How can an antibody cover exposed hydrophobic side chains while also satisfying the charges and polar groups around them? That is the problem posed by this site on an eL8/eL30/eS12/Gadd45 ribosomal-domain protein from Acholeplasmataceae. Its helices and loops set leucines and a phenylalanine among glutamines, arginines, lysines and a few acids.

Target: MEKTSALQVLGLANRANELVLGYDPVLSSIQKNKVKLVLIASDASSKTKDTFSKKCFFYKIEMLVVFTSSELSQALGRKTKIVGIKDQGFGELIKKRIEVK

Starting antibody Fv: VH: EVQLVESGGGLVQPGGSLRLSCAASGYTFSDYDIHWVRQAPGKGLEWIGGIILEISKTIFSPKFKGRFTISADTSKNTAYLQMNSLRAEDTAVYYCARVGEDGAFDYWGQGTLVTVSS VL: DIQMTQSPSSLSASVGDRVTITCRASSSIFVLGVHWYQQKPGKAPKLLIYSTSNLQSGVPSRFSGSRSGTDFTLTISSLQPEDFATYYCQQFGRQYTFGQGTKVEIK

Backbone model:
Amino acid sequence: MEKTSALQVLGLANRANELVLGYDPVLSSIQKNKVKLVLIASDASSKTKDTFSKKCFFYKIEMLVVFTSSELSQALGRKTKIVGIKDQGFGELIKKRIEVK
Amino acid sequence: EVQLVESGGGLVQPGGSLRLSCAASGYTFSDYDIHWVRQAPGKGLEWIGGIILEISKTIFSPKFKGRFTISADTSKNTAYLQMNSLRAEDTAVYYCARVGEDGAFDYWGQGTLVTVSS
Amino acid sequence: DIQMTQSPSSLSASVGDRVTITCRASSSIFVLGVHWYQQKPGKAPKLLIYSTSNLQSGVPSRFSGSRSGTDFTLTISSLQPEDFATYYCQQFGRQYTFGQGTKVEIK
């Protein structure tokens, strides 16, 4: 229910060109401090989750594991497991929608 | 009661410009997105773009980016659609709509007709 | 880009009939959901169903929505005189593409 609300906002962020998608582009963007929030698919490998968790912790970027790769792909119109959000406004709005019970 | 009222439509020559207004009432304007949709005579609905008022961001269908812009004045509870370089194929009824649950357009205005003479 | 194709384009039906309208996404898994709208001639569209299956407040329970893969369905269980209109699906997420519409006419 509210999971759909957050995914809808994620789709808007993509339309606004405020996302970075994929393993290497997001990892590079973390290292360059160009993303404000990272989403990792719940069905991503443990290795992937561990790699991004460590990088996000080091660079002080928030990471969330909330959506499956299927849900992310449906919201974004392309296959993806790893999403970086560049804009603070979209990042805060997405977190707000995730936190609604 | 939620109301949206479009205005500013009319007859315009090809190459001309027109600004449409969407006056909102009955709710907290800055809490909801406003989108624009058009419908050519006898045709279906076509999404143009919208403004996410809570974070002041605009989004557009790729078809309209560059010629159309969307803005808002929160002191007047009004959203705007600026249309430039108009063509005959832009002739349509233009609606504004408020965004409710999951991005659905839950309240619509009555529409305003734009006729681009050919 | 995701295209939404409605079928049928039009249909004729009698009061009391069960009516089914389908909206099909061009890509099998890349659509978050659809919203359904009803439009009568000369009027603005009206939201019926949001997020595939949720009935909008004030909409009669004879309207329902469902999904199977890339196919989204609007069902009217027993058609009423006020239901003769054009129906549009709209996918949401990255794109806000409307289907081309389905006109429901009196038989």

The structures and effects described here come from computation, and none was measured in an experiment. The prefixes H: and L: mark the antibody's heavy and light chains, unprefixed residues belong to the target, and numbering runs sequentially along each chain. Each design is built on the baseline, the best design so far, and compared with it.

Design 1. What does H:I59W/L:S51V/L:F92S/L:G93L do? H:Ile59 rests on Leu12, Arg15 and Ala16, and L:Phe92 on Thr4 and Gln8. L:Ser51 grazes Thr4, and L:Gly93 grazes Gly11, Leu12 and Ala75.

Prediction: A large loss, with no reliable model of the complex. Added bulk or the missing phenyl ring could be responsible, but the effects cannot be separated.

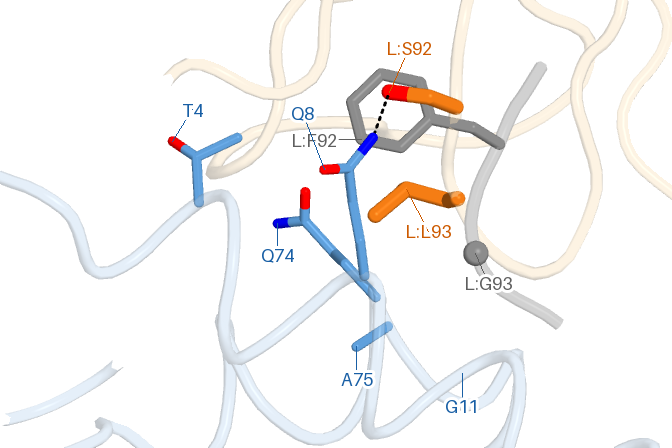
L:G93L/L:F92S near Thr4, Gln8 and Ala75, with old side chains gray, new ones orange and target residues blue. Here and below, any dashes link polar atoms that lie close in one sampled model; the text counts only contacts that most of the models share.

Design 2. How does H:D102F/L:G93K fare? H:Asp102, in CDR-H3, lies against Thr4 and hydrogen-bonds to the Ser5 backbone. L:Gly93, in CDR-L3, makes only glancing contacts.

Prediction: It is predicted to bind far worse, and its placement is uncertain. Phenylalanine cannot replace the aspartate's hydrogen bond, which may contribute.

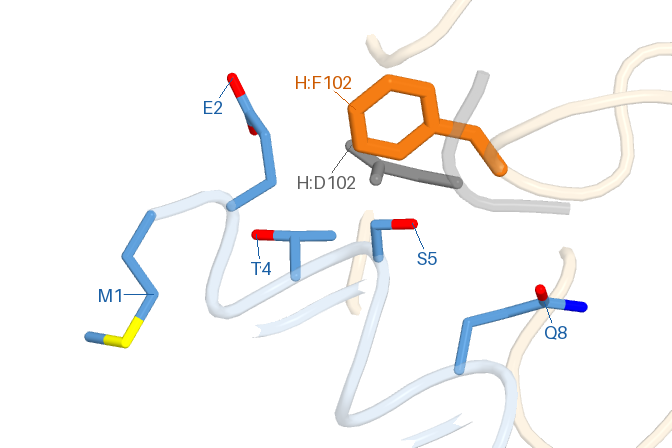
H:D102F beside Thr4, Ser5 and Gln8.

Design 3. What follows from H:D33E/L:V31I? H:Asp33 in CDR-H1 just reaches Leu12, and L:Val31 in CDR-L1 just reaches Gln74.

Prediction: A large loss, leaving no trustworthy binding geometry. Each side chain grows by only one carbon, and the faint original contacts do not explain the result.

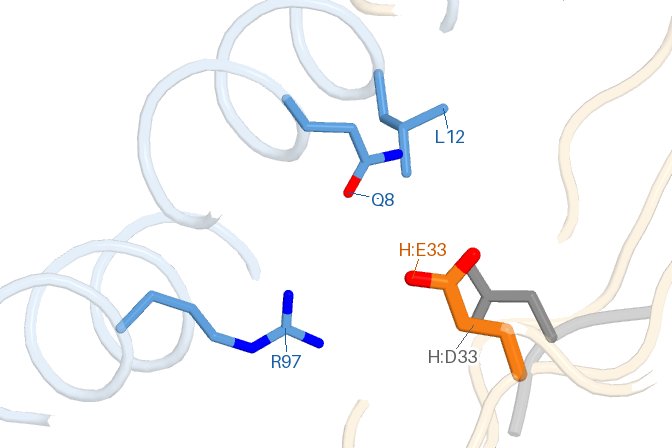
H:D33E with Gln8, Leu12 and Arg97.

Design 4. What about H:D33E/H:D102N? This lengthens the acid near Leu12 and neutralizes the one that meets Thr4 and Ser5.

Prediction: A loss. H:Glu33 brushes Leu12 and Arg97, while H:Asn102 only brushes Gln8. The H:Gly103 backbone gains a hydrogen bond to Gln8, and L:Arg94 loses its backbone bond to Ala75. An acid may suit position H:102 because backbone NH groups are exposed at the start of a helix.

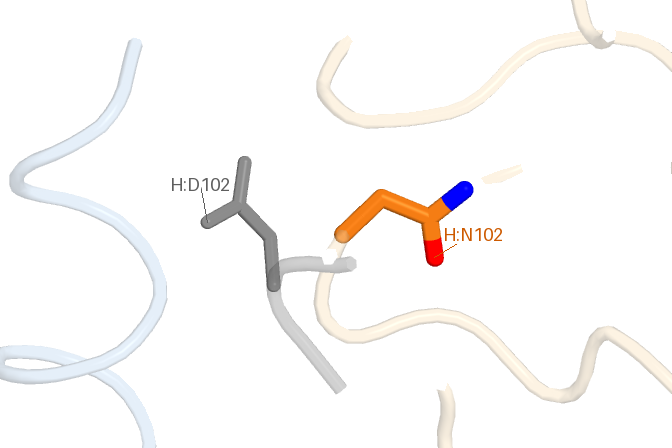
H:D102N, with the old binder laid onto the new pose and no target residue close enough to draw.

Design 5. How does H:I55M/H:T58S/H:I59V/L:L32F compare? In CDR-H2, H:Ile55 covers Gly89 and Phe90, H:Thr58 skims Ala16, and H:Ile59 meets Leu12, Arg15 and Ala16. L:Leu32 contacts Leu7 and Gln74, sharing a backbone hydrogen bond with the latter.

Prediction: Binding is expected to be much worse, and no dependable arrangement emerges. Reshaping several hydrophobic contacts together may spoil the fit.

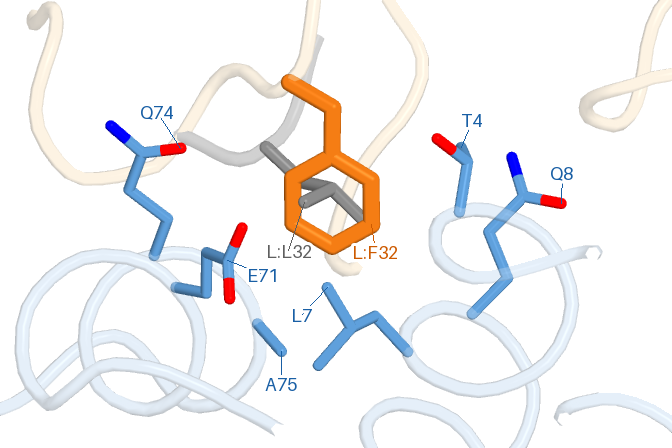
L:L32F among Leu7, Gln8, Gln74 and Ala75.

Design 6. What is the effect of H:K57L/L:L32I/L:S51T/L:G93A? H:Lys57 forms salt bridges with Glu18 and Asp87 and leans on Phe90. L:Leu32 meets Leu7 and Gln74, while L:Ser51 and L:Gly93 hardly engage the target.

Prediction: A large loss. H:Leu57 keeps Phe90 but forfeits the salt bridges, a plausible cost, and H:Ile59 leaves Arg15 and Ala16. New contacts, including L:Ile32 with Ala75 and L:Thr51 with Thr4, do not compensate.

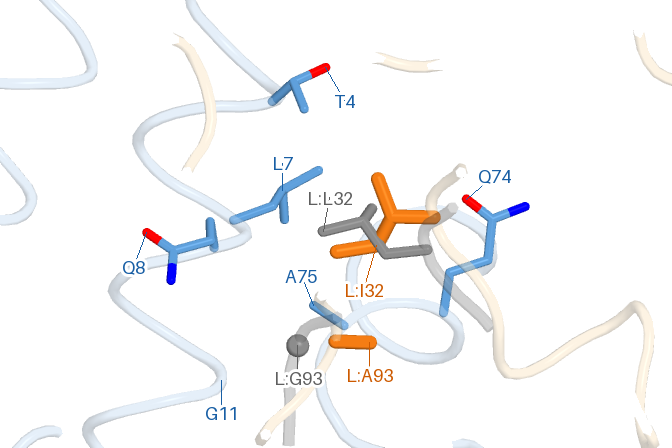
L:L32I/L:G93A near Leu7, Gly11, Gln74 and Ala75.

Design 7. What does L:G93R/L:R94M do? L:Gly93 grazes Gly11, Leu12 and Ala75. L:Arg94 touches Leu76 and makes backbone hydrogen bonds to Arg15 and Ala75, with its positive charge close to that of Arg15.

Prediction: A gain, and this becomes the baseline. L:Arg93 hydrogen-bonds to the Gln74 backbone and lies along Ala75 and Gly77. L:Met94 settles against Gly11, Asn14 and Leu76. Relief of charge repulsion and the new hydrogen bond may both help, though neither substitution is tested alone.

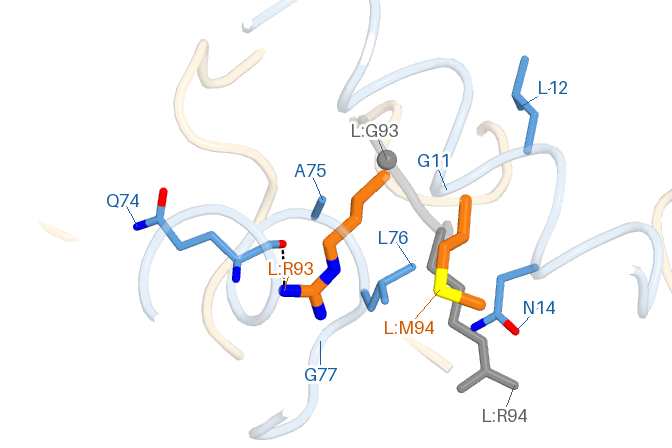
L:G93R/L:R94M with Gly11, Asn14, Gln74, Leu76 and Gly77.

Design 8. How does H:G100L/L:V31L fare? H:Gly100 in CDR-H3 has no lasting target contact, and L:Val31 now rests on Gln74.

Prediction: It is predicted to bind far worse. Neither leucine holds a contact, and the bond from the L:Phe92 backbone to Gln8 disappears, although H:Glu101 gains Ser5 and Arg97. The loops may be rearranging around the added bulk.

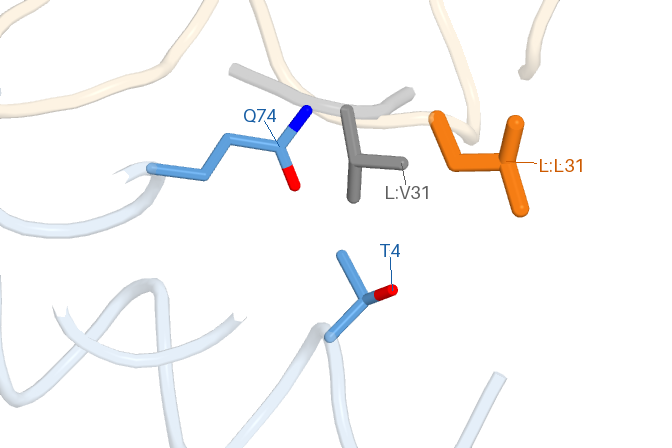
L:V31L with Thr4 and Gln74.

Design 9. What follows from L:V31L/L:Y96F? L:Val31 contacts Gln74, while L:Tyr96 in CDR-L3 hydrogen-bonds to Gln8 and lies against Leu12.

Prediction: A large loss. L:Phe96 keeps Leu12 but has no hydroxyl for Gln8. L:Leu31 lets go of Gln74, and L:Phe30 leaves Thr4 and Leu7. These lost contacts may matter in this particular sequence.

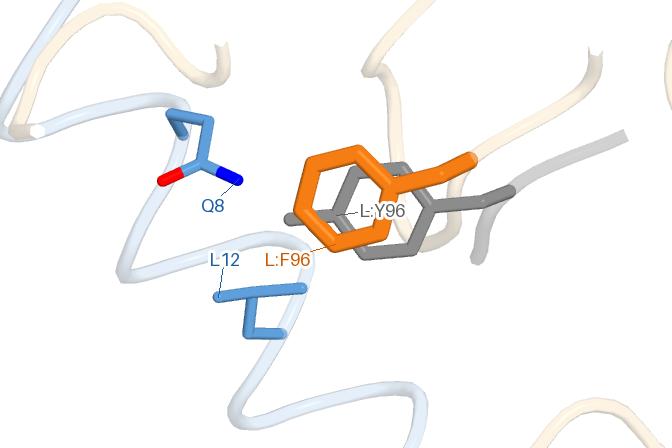
L:Y96F beside Gln8 and Leu12.

Design 10. What about H:E54W/L:F30N/L:V31Q/L:Y96W? H:Glu54 in CDR-H2 pairs with Lys96, and L:Phe30 covers Thr4, Leu7, Gln8 and Ala75. L:Val31 meets Gln74, and L:Tyr96 meets Gln8 and Leu12.

Prediction: Modelled binding falls sharply, and the antibody cannot be placed with confidence. Removing a salt bridge and a well-packed ring together is a possible cause.

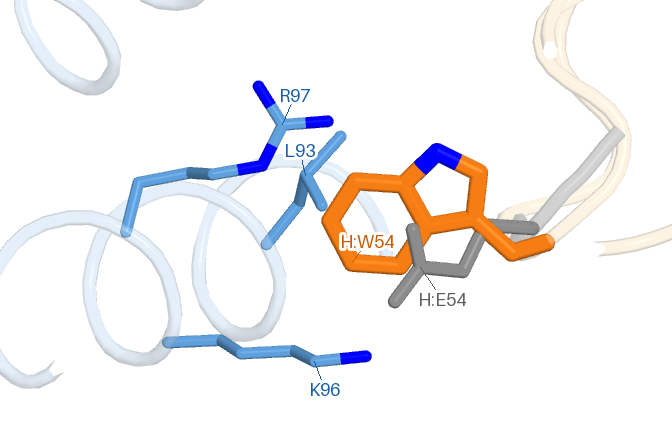
H:E54W near Leu93, Lys96 and Arg97, with the variant laid onto the earlier pose.

Design 11. How does H:T58M/L:Q95W compare? H:Thr58 skims Ala16, and L:Gln95 in CDR-L3 hydrogen-bonds to Arg15.

Prediction: A large loss, without a credible structure for the complex. Tryptophan lacks the amide oxygen that can accept a bond from arginine, but the methionine may also contribute.

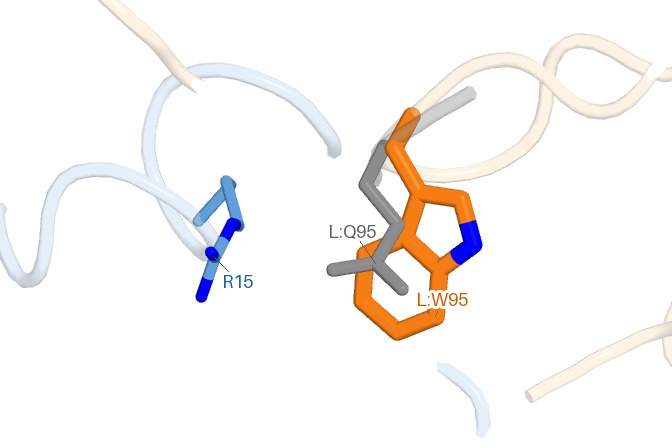
L:Q95W next to Arg15.

Design 12. What is the effect of H:I59L/L:F30T/L:L32N/L:R93T? H:Ile59 touches Leu12, L:Leu32 touches Thr4, and L:Phe30 spans Thr4, Leu7, Gln8 and Ala75. L:Arg93 bonds to the Gln74 backbone.

Prediction: It is predicted to bind much worse. H:Leu59 reaches Leu12 and Arg15, but L:Thr30 and L:Asn32 keep only marginal contacts, and L:Thr93 meets Ala75 without the hydrogen bond. The small polar replacements probably cover this surface poorly.

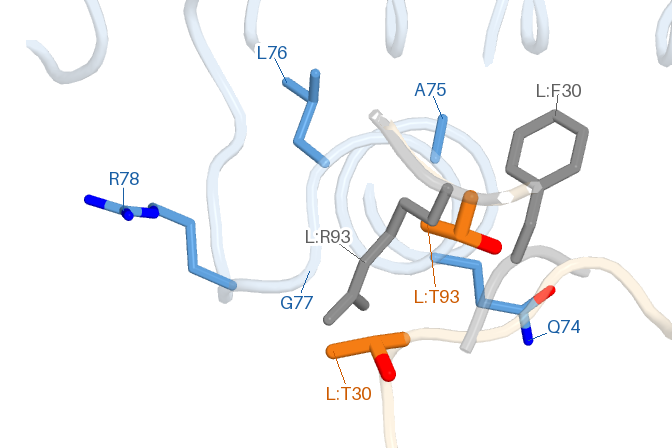
L:F30T/L:R93T near Gln74, Ala75 and Gly77, with the old binder laid onto the new pose.

Design 13. What does L:I29D/L:V31L/L:T52D/L:Y96F do? L:Ile29 in CDR-L1 and L:Thr52 in CDR-L2 have no persistent target contacts. L:Val31 touches Gln74, and L:Tyr96 engages Gln8 and Leu12.

Prediction: A gain, and all four substitutions enter the baseline. L:Leu31 and L:Phe96 only graze the target, while H:Asp102 and L:Phe92 gain Thr4 and the L:Met94 backbone bonds to Arg15. Only the two aspartates distinguish this from design 9, so as a pair they account for the reversal, yet neither holds a target contact. They may attract the positively charged target from a distance or alter loop shape.

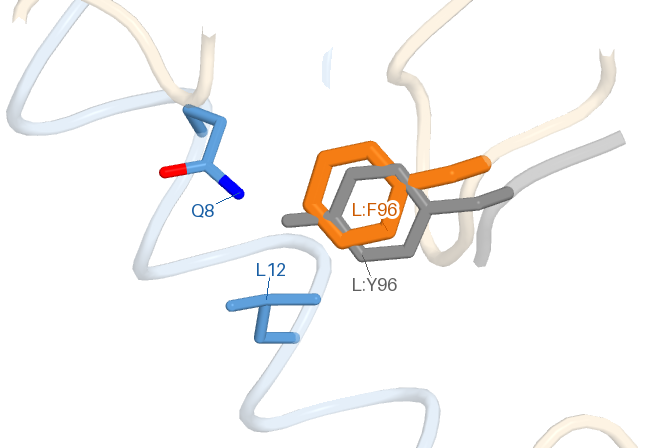
L:Y96F with Gln8 and Leu12.

Design 14. How does L:L32M/L:R93Q fare? In this baseline, L:Leu32 rests on Leu7, and L:Arg93 on Ala75 and Gly77.

Prediction: It is predicted to bind better and becomes the baseline. L:Met32 spans Leu7, Gln8, Gln74 and Ala75, while L:Gln93 hydrogen-bonds to the Gln74 backbone. L:Phe30 adds Ser73 and Arg78. Flexible methionine may fit well between the helices, and glutamine offers a donor without positive charge, but their shares of the gain are unknown.

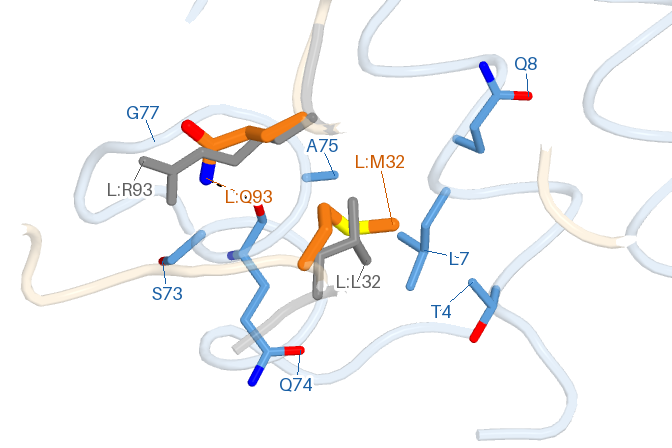
L:L32M/L:R93Q among Leu7, Gln8, Gln74 and Ala75.

Design 15. What follows from L:F92L/L:F96Y? L:Phe92 lies on Thr4 and Gln8, and L:Phe96 brushes Gln8 and Leu12.

Prediction: A large loss. L:Leu92 keeps only Gln8, the restored tyrosine does not recover its hydrogen bond, and H:Asp102 loses its bond to Ser5. The ring at L:92 may help seat the start of the target's first helix.

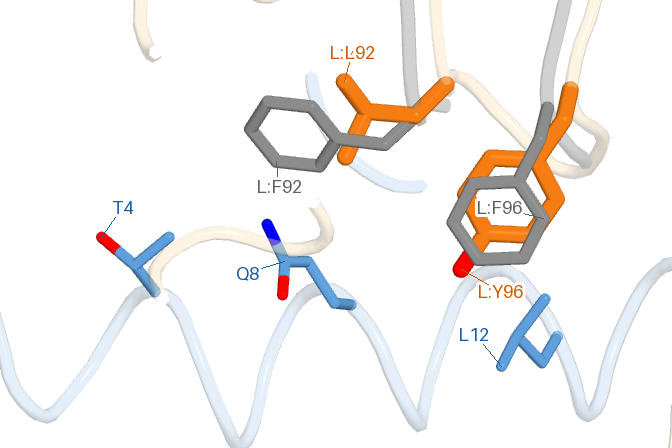
L:F92L/L:F96Y beside Thr4, Gln8 and Leu12.

Design 16. What about H:E54W/L:F92P? H:Glu54 now forms salt bridges with Lys96 and Arg97, and L:Phe92 covers Thr4 and Gln8.

Prediction: Binding is expected to be far worse. H:Trp54 lies against Glu92, Leu93 and Lys96, and L:Pro92 makes a backbone hydrogen bond to Gln8. H:Ile59 leaves Arg15 and Ala16. The new contacts appear to be a poor trade for the charge pairing and aromatic packing.

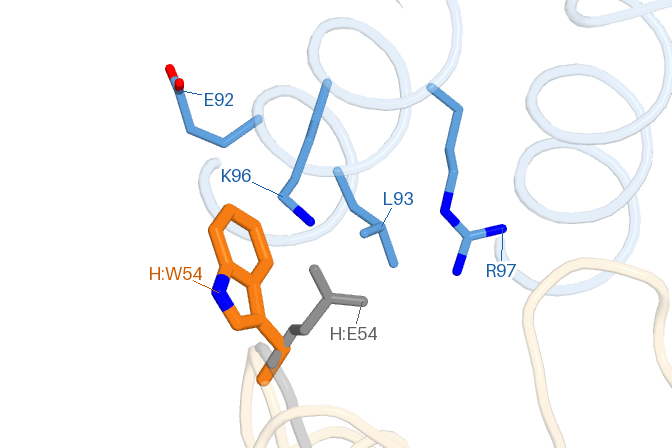
H:E54W with Glu92, Leu93, Lys96 and Arg97.

Design 17. How does H:G103Y/L:Q93T compare? H:Gly103 in CDR-H3 just reaches Gln8, and L:Gln93 bonds to the Gln74 backbone.

Prediction: A loss. H:Tyr103 gains Gln8, Val9 and Leu12, but L:Thr93 makes only faint contacts, H:Asp102 loses its Ser5 bond, and L:Phe92 leaves Thr4. Threonine may be too short for the Gln74 bond, and tyrosine may displace its neighbours.

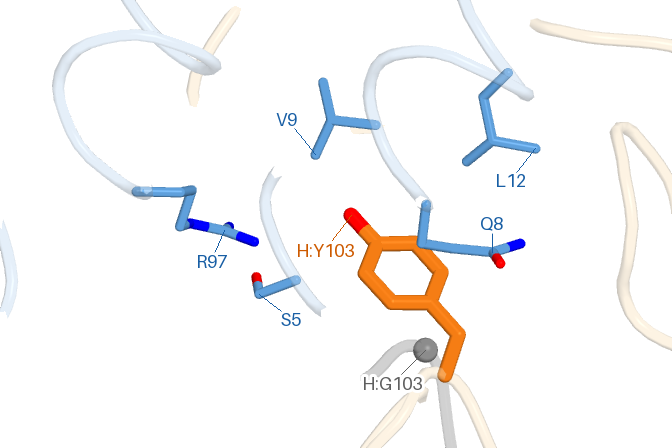
H:G103Y near Gln8, Val9 and Leu12.

Design 14 is the best overall and is predicted to bind far better than the starting antibody, with a confidently modelled interface. It carries L:I29D/L:V31L/L:L32M/L:T52D/L:G93Q/L:R94M/L:Y96F and an unchanged heavy chain.

Final sequence: VH: EVQLVESGGGLVQPGGSLRLSCAASGYTFSDYDIHWVRQAPGKGLEWIGGIILEISKTIFSPKFKGRFTISADTSKNTAYLQMNSLRAEDTAVYYCARVGEDGAFDYWGQGTLVTVSS VL: DIQMTQSPSSLSASVGDRVTITCRASSSDFLMGVHWYQQKPGKAPKLLIYSDSNLQSGVPSRFSGSRSGTDFTLTISSLQPEDFATYYCQQFQMQFTFGQGTKVEIK

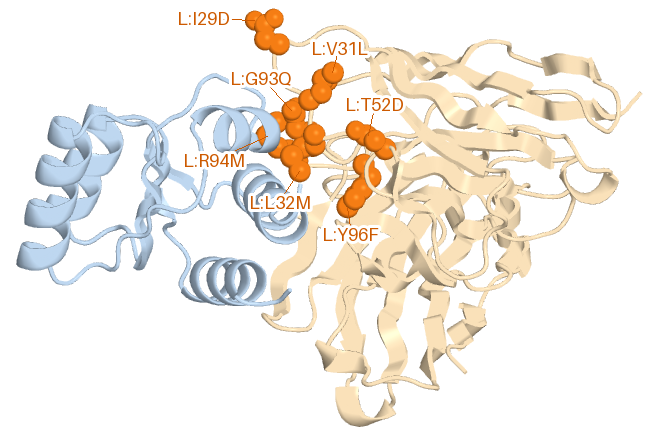
The final complex, with the target pale blue, the binder pale orange and side chains that differ from the start as orange spheres.

What does this target want from a binder? Because substitutions come in groups, preferences at single positions are inferences. On the heavy chain, the predictions favor hydrophobic H:Ile52 and H:Ile55 over Phe90, and H:Ile59 against Arg15 and Ala16. Complementary charges surround them, with H:Glu54 facing Lys96 and Arg97 and H:Lys57 facing Asp87, while H:Asp102 holds the Ser5 backbone.

On the light chain, they favor aromatic rings at L:30 and L:92, methionines at L:32 and L:94, and glutamine at L:95 for Arg15. Position L:93 suits a long donor that reaches the Gln74 backbone, such as glutamine or arginine, although lysine loses when paired with H:D102F. Aspartates at L:29 and L:52 help as a pair without steady contact. The predictions argue against placing positive charge beside Arg15, trading salt bridges for hydrophobic bulk, shrinking the contacting rings, or crowding CDR-H3 with large side chains.